Q: The target is a Kringle domain-containing protein: MAAMPNDFANRRTMRSLNSEQEQEVVDAHNAARLRASSSNMMKMRYNKVLAAQAQAHADSCVEAHSGLASENMFFSSANTINMSQAVHNWEIEKYDYDYDTNTCKEGRACGHYTQVVWASSDEVGCGASNKCGGDYKTHIVCQYLPSGNYAGVRPFKTGAPCSDCTACGHSCENGLCTRETSLCTDDHNYCRNMFSSSGFTKPLCYVSPTPGNYVVEYCNVPMCGQ

The starting binder is a nanobody: QVQLQESGGGLVQAGGSLRLSCAASGSISDVVNMDWDRQAPGKQRELVATIFKLGPTTYADSVKGRFTISRDNAKNTVYLQMNSLKPEDTAVYYCNANKLVGSGKVEQYWGQGTQVTVSS

Predicted structure:
Amino acid sequence: MAAMPNDFANRRTMRSLNSEQEQEVVDAHNAARLRASSSNMMKMRYNKVLAAQAQAHADSCVEAHSGLASENMFFSSANTINMSQAVHNWEIEKYDYDYDTNTCKEGRACGHYTQVVWASSDEVGCGASNKCGGDYKTHIVCQYLPSGNYAGVRPFKTGAPCSDCTACGHSCENGLCTRETSLCTDDHNYCRNMFSSSGFTKPLCYVSPTPGNYVVEYCNVPMCGQ
Amino acid sequence: QVQLQESGGGLVQAGGSLRLSCAASGSISDVVNMDWDRQAPGKQRELVATIFKLGPTTYADSVKGRFTISRDNAKNTVYLQMNSLKPEDTAVYYCNANKLVGSGKVEQYWGQGTQVTVSS
Repeated sequence: MAAMPNDFANRRTMRSLNSEQEQEVVDAHNAARLRASSSNMMKMRYNKVLAAQAQAHADSCVEAHSGLASENMFFSSANTINMSQAVHNWEIEKYDYDYDTNTCKEGRACGHYTQVVWASSDEVGCGASNKCGGDYKTHIVCQYLPSGNYAGVRPFKTGAPCSDCTACGHSCENGLCTRETSLCTDDHNYCRNMFSSSGFTKPLCYVSPTPGNYVVEYCNVPMCGQ
Repeated sequence: QVQLQESGGGLVQAGGSLRLSCAASGSISDVVNMDWDRQAPGKQRELVATIFKLGPTTYADSVKGRFTISRDNAKNTVYLQMNSLKPEDTAVYYCNANKLVGSGKVEQYWGQGTQVTVSS
């Protein structure tokens, strides 16, 4: 009888957040999204593909954006990886952000906050390292899909919670818009808002992509929850 | 820089209560959260409670419902009210502060610690 190979050690070299840290970062995003008092805020959920990409960037210990996705970065002199702290430190930029004019106070940065509360960005994946040299031993990187922070676009609509949910399968969970993924499945296209910009009311799919160009259109499937 | 001074530790019987204080001084205007951590003999330091400048608080599962973190902004002091104490709460309790020093960047400062001993 041949024994199963004991070769899973190769897979254990990949670093990632554990399940508690994944839930922590999702919960912190959703708490911040609830505080925004938005009519169309989507509930954030975790994306492990984004997480692997974010982890690789955190492990590089580079204090610059990866360029691979919409991205928030957090740096700390502490050795402790604290996902709630990262999200909170991104959210406090809201005190420098003026929603009515969609501007940030001169000399300040608001882009971490606006990404945290970017209504249509409903997937996040994060990585962390506490092994970086120099003054900031801890790097936390989160990446988002669909991308947020389009210039000239407000991060969310104000209004009664869930009054403008546009996601497939329109539902509301504790003041955040949710999607019913079982109703959103597309046999040959993704029924997702992967190329979100403000103003879309239905999921977008890409169809017939060519190298360097993607064609998007509304999904040719029933609205979720219909 | 940030200086932190803990006080209020001591010996208490199981079921009893203590209130820890952490007074902050120095360059504290950009402190964005403060934590209580604890370390029992032979154990790793663990996060007990956090209070964020925005108001939210968080707690370790082992202390939820028994401990309350609060802040007096006029005194620049954070408190940990510890009720229904158990022998397993015996530890040195440390205050720390996290100061914003750039966009998305924080530096952490620690107090010296205060001993809490819960007798059975």

A: All structures and binding outcomes here are computed predictions, not measurements.

Q: With each chain numbered sequentially, how would the binder change L100F affect the interaction?

A: It would weaken predicted binding, so the starting design remains the reference, the best so far. L100, in CDR3, only grazes target N89, and with phenylalanine the binder has no reliable placement. That faint contact doesn't explain the loss.

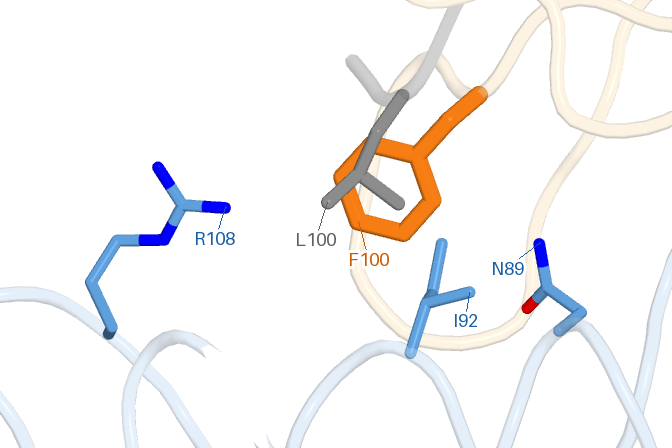
L100F is shown near target N89, I92 and R108, with the old side chain gray, the new one orange and target residues blue. Only one of the repeated predictions is pictured each time, with dashes for its possible hydrogen bonds; the text follows the consensus of the predictions, so the two can differ.

Q: Does K105L undermine what the reference already does well?

A: Yes, it severely undermines predicted binding. K105 in CDR3 forms a salt bridge with target E63 and rests against target F75 and Y136. The variant's pose is uncertain, but leucine offers hydrocarbon without charge, so losing the salt bridge probably matters.

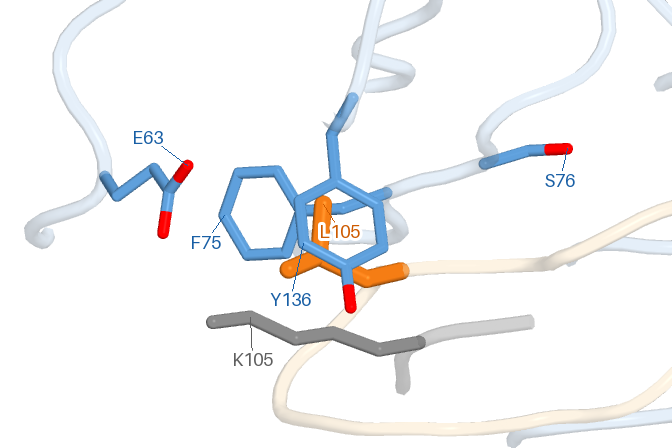
K105L is overlaid on the reference pose beside target E63, F75 and Y136.

Q: After V101W and V106W together, does the binder attach better?

A: No, it is predicted to attach far less well, with no dependable pose. In CDR3, V101 only brushes target Y136, while V106 packs against target F74 and makes backbone hydrogen bonds with target F75 and S77. Tryptophan may crowd that backbone pairing, though either change could be responsible.

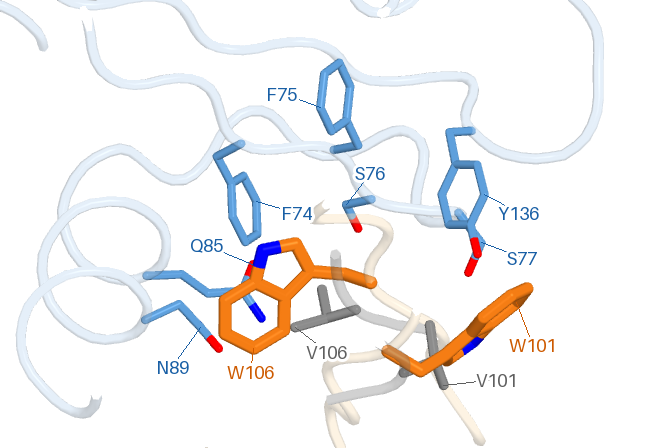
V101W and V106W are overlaid on the reference pose near target F74, F75, S77 and Y136.

Q: Is binding preserved, improved or reduced following F52I?

A: Reduced, in the prediction. The ring of F52 in CDR2 lies against S84, Q85 and H88 on a target helix. The variant cannot be placed confidently, but a smaller, branched isoleucine plausibly covers that surface less well.

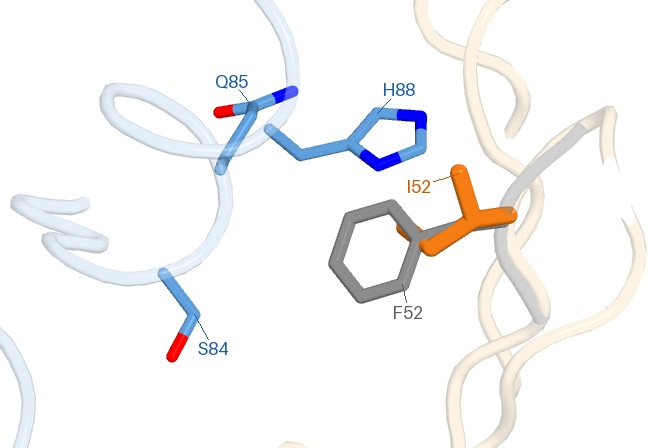
F52I is overlaid on the reference pose beside target S84, Q85 and H88.

Q: Does G104Y make this a better or a worse binder?

A: A worse one, as modelled, with no clear binding arrangement. G104 in CDR3 hydrogen-bonds to target F75, backbone to backbone. Glycine allows close approach and unusual backbone angles, either of which tyrosine might prevent.

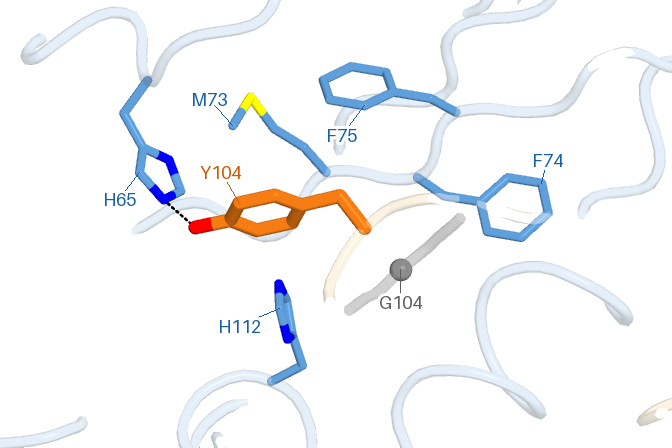
G104Y is shown with target H65, M73, F74, F75 and H112.

Q: Does G104L improve complementarity at the interface?

A: No, predicted binding worsens sharply, and the pose is unresolved. The same backbone bond to target F75 is at stake. Leucine is smaller than tyrosine yet fares worse, suggesting that bulk alone isn't the explanation and that glycine itself matters.

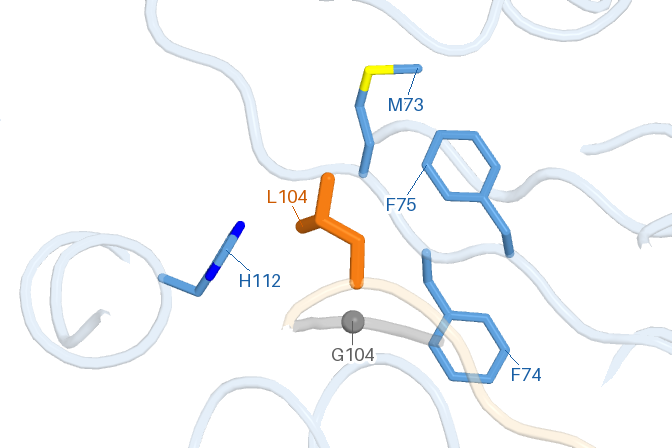
G104L is shown with target M73, F74, F75 and H112.

Q: How would V106H change the interaction?

A: It is expected to weaken it greatly. Valine gives CDR3 a compact, nonpolar contact with target F74. No trustworthy pose emerges with histidine, whose larger, polar ring may fit poorly there and disturb the neighbouring backbone bonds.

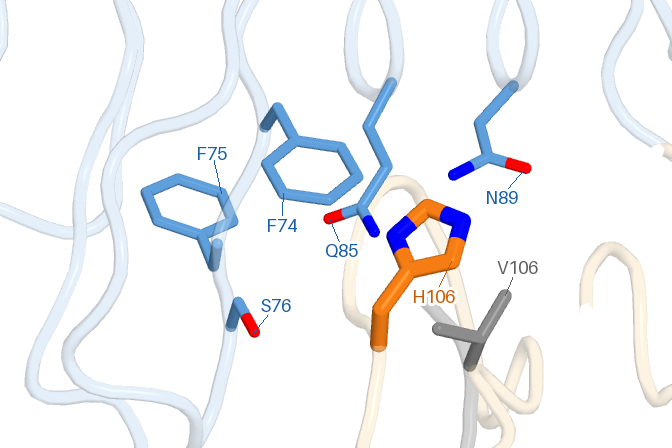
V106H is shown among target F74, F75, S76, Q85 and N89.

Q: Do S103L and G104P together undermine the reference's strengths?

A: Yes, modelled binding falls steeply, leaving no reliable pose. In the reference's CDR3, S103 hydrogen-bonds to target E93 and H112, and G104 pairs with target F75. Leucine lacks serine's hydroxyl, while proline restricts the backbone and removes its amide hydrogen. Either could account for the loss.

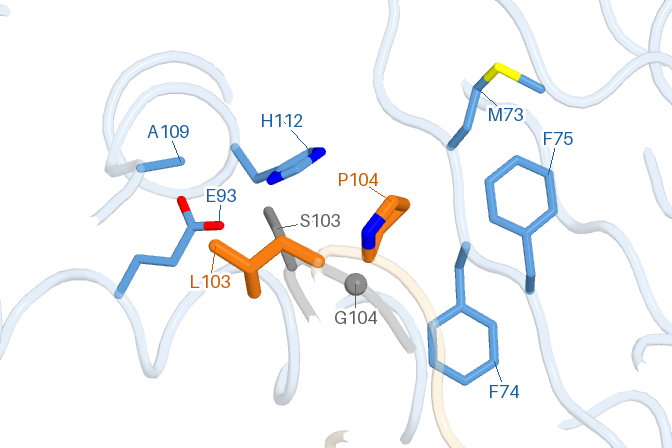
S103L and G104P are shown near target F75, E93 and H112.

Q: Does the binder attach better after N33Y?

A: No, it is predicted to attach less well. N33 in CDR1 hydrogen-bonds to target Q85. The variant's placement is unclear, but tyrosine's polar group sits much farther from the backbone and probably cannot reproduce that bond.

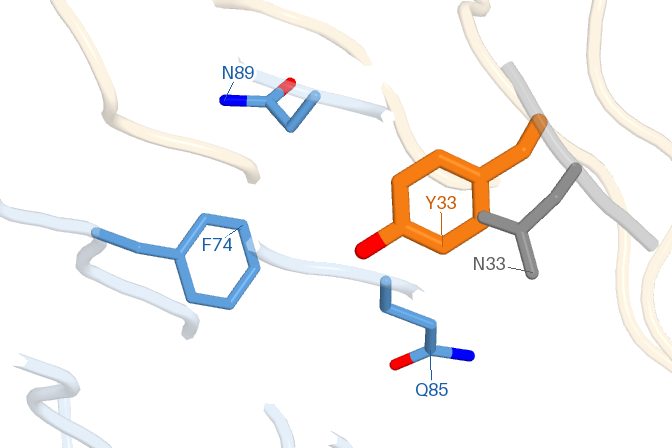
N33Y is shown with target F74, Q85 and N89.

Q: Following V101I with V106F, is binding preserved, improved or reduced?

A: Predicted binding is reduced, without a convincing pose. Both CDR3 positions stay nonpolar but grow, one near target Y136 and the other against target F74. Shape may therefore matter beyond hydrophobicity, though the two effects cannot be separated.

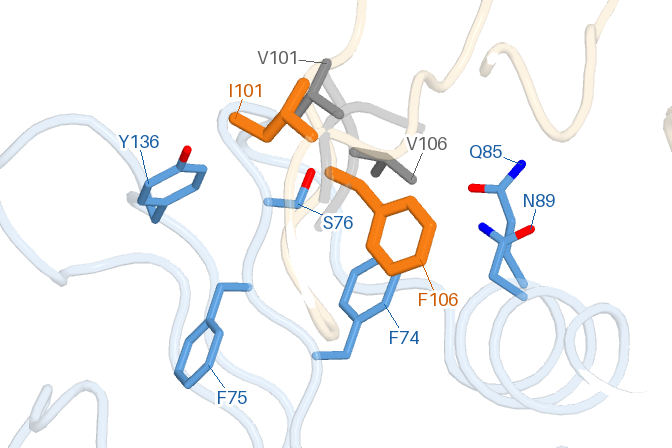
V101I and V106F are shown near target F74, F75 and Y136.

Q: Does K53R give a better or a worse binder?

A: Neither; predicted binding stays comparable, so the change isn't kept. K53 in CDR2 has no consistent target contact, and arginine merely skims target I92. Elsewhere, binder E107 gains a hydrogen bond to target Y136, without evident benefit.

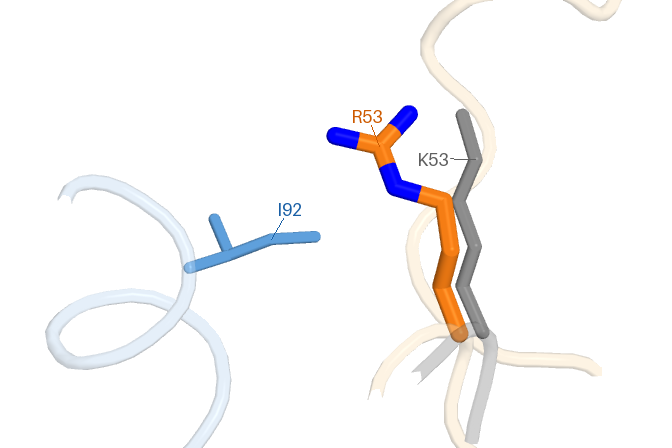
K53R is shown beside target I92.

Q: Does V106I improve the fit with the target?

A: No, computed binding worsens and the pose becomes uncertain. Isoleucine keeps valine's branching and adds just one carbon. This suggests little spare room where CDR3 meets target F74 and pairs with the target's backbone.

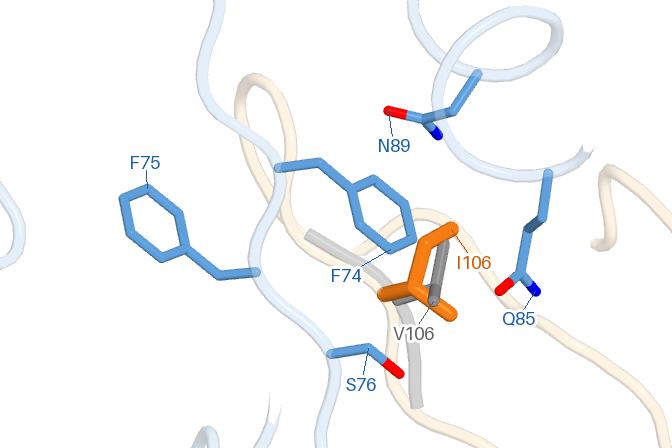
V106I is shown among target F74, F75, S76, Q85 and N89.

Q: How would G104N with K105S change the interaction?

A: It would weaken it greatly, according to the prediction, which finds no dependable pose. CDR3 loses both the glycine that pairs with target F75 and the lysine that reaches target E63 and Y136. Both losses may contribute, since each position also suffers when changed alone.

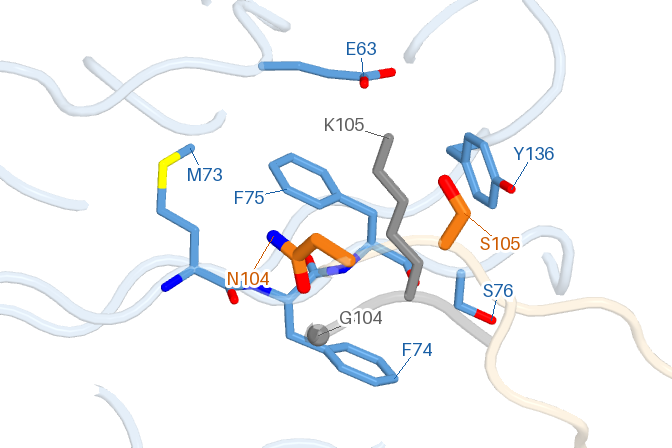
G104N and K105S are overlaid on the reference pose near target E63, F75 and Y136.

Q: Do F52Y and E107K together undermine what the reference does well?

A: No, they build on it: predicted binding improves, and this variant becomes the reference. Y52 in CDR2 retains the packing against target S84, Q85 and H88 and adds a hydrogen bond to the Q85 backbone. In CDR3, E107 lightly touches target S77 and Y136, whereas K107 brushes only S77. The new bond or the charge reversal could help, but neither change is tested alone.

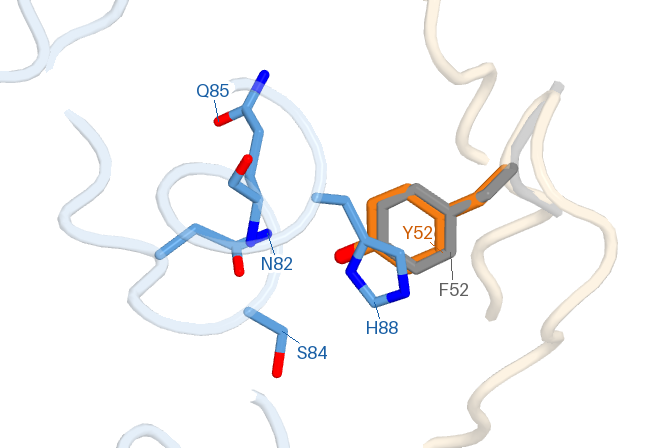
F52Y is shown with target N82, S84, Q85 and H88.

Q: After G104T and V106M, does the binder attach better than this new reference?

A: No, it is expected to attach far less well, so the reference stands. Both changes fall where CDR3 pairs with the backbone of target F75 and S77. The pose is unresolved, but branched threonine, longer methionine or both may disrupt that close fit.

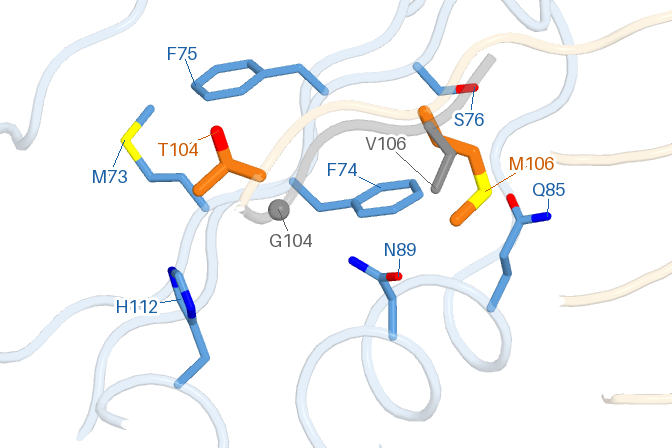
G104T and V106M are shown near target M73, F74, F75 and S76.

Q: Is binding preserved, improved or reduced following L100Q?

A: Greatly improved in the prediction, making this variant the reference. In CDR3, leucine grazes target N89, and glutamine only lightly touches target N89 and I92. Elsewhere, binder V32 shifts from target I92 to H88 and N89, binder K53 settles against target Y95, and binder Y52 loses its hydrogen bond to target Q85.

Glutamine's own contacts don't explain so large a gain. A polar amide may suit this spot better than leucine or phenylalanine, letting the neighbouring loops sit differently on the helix.

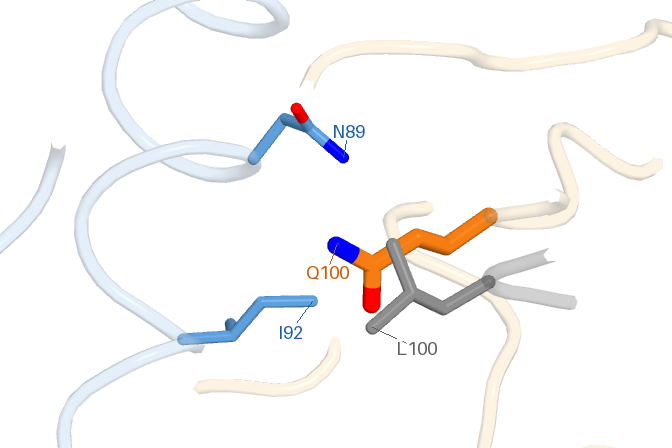
L100Q is shown beside target N89 and I92.

Q: Which design is best overall?

A: The one carrying F52Y, L100Q and E107K, which has a confidently modelled interface and far better predicted binding than the start. Its sequence is: QVQLQESGGGLVQAGGSLRLSCAASGSISDVVNMDWDRQAPGKQRELVATIYKLGPTTYADSVKGRFTISRDNAKNTVYLQMNSLKPEDTAVYYCNANKQVGSGKVKQYWGQGTQVTVSS

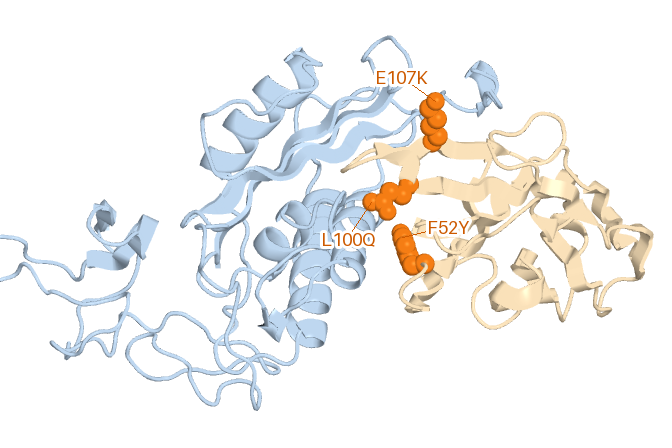
The whole final complex is shown with the target pale blue, the binder pale orange and the side chains changed by F52Y, L100Q and E107K as orange spheres.

Q: What does this target want from a binder?

A: The predictions favor a CDR3 that pairs with the backbone of target F75 and S77. That means glycine at binder position 104, a compact valine at 106 against target F74, and a long, positive lysine at 105 reaching target E63. Binder K107 and Q108 extend this contact over target S77, A78 and Y136.

Along the target helix, they favor an aromatic ring at binder position 52 against target S84 and H88, a short amide at 33 for target Q85, and polar glutamine at 100. Binder N98 also bonds to target Q85, while binder V32, K53, L54 and P56 supply packing.

The predictions argue against replacing binder G104, enlarging V106, removing the charge of K105, trading the ring at 52 for isoleucine, or putting aromatic bulk at 33 or 100.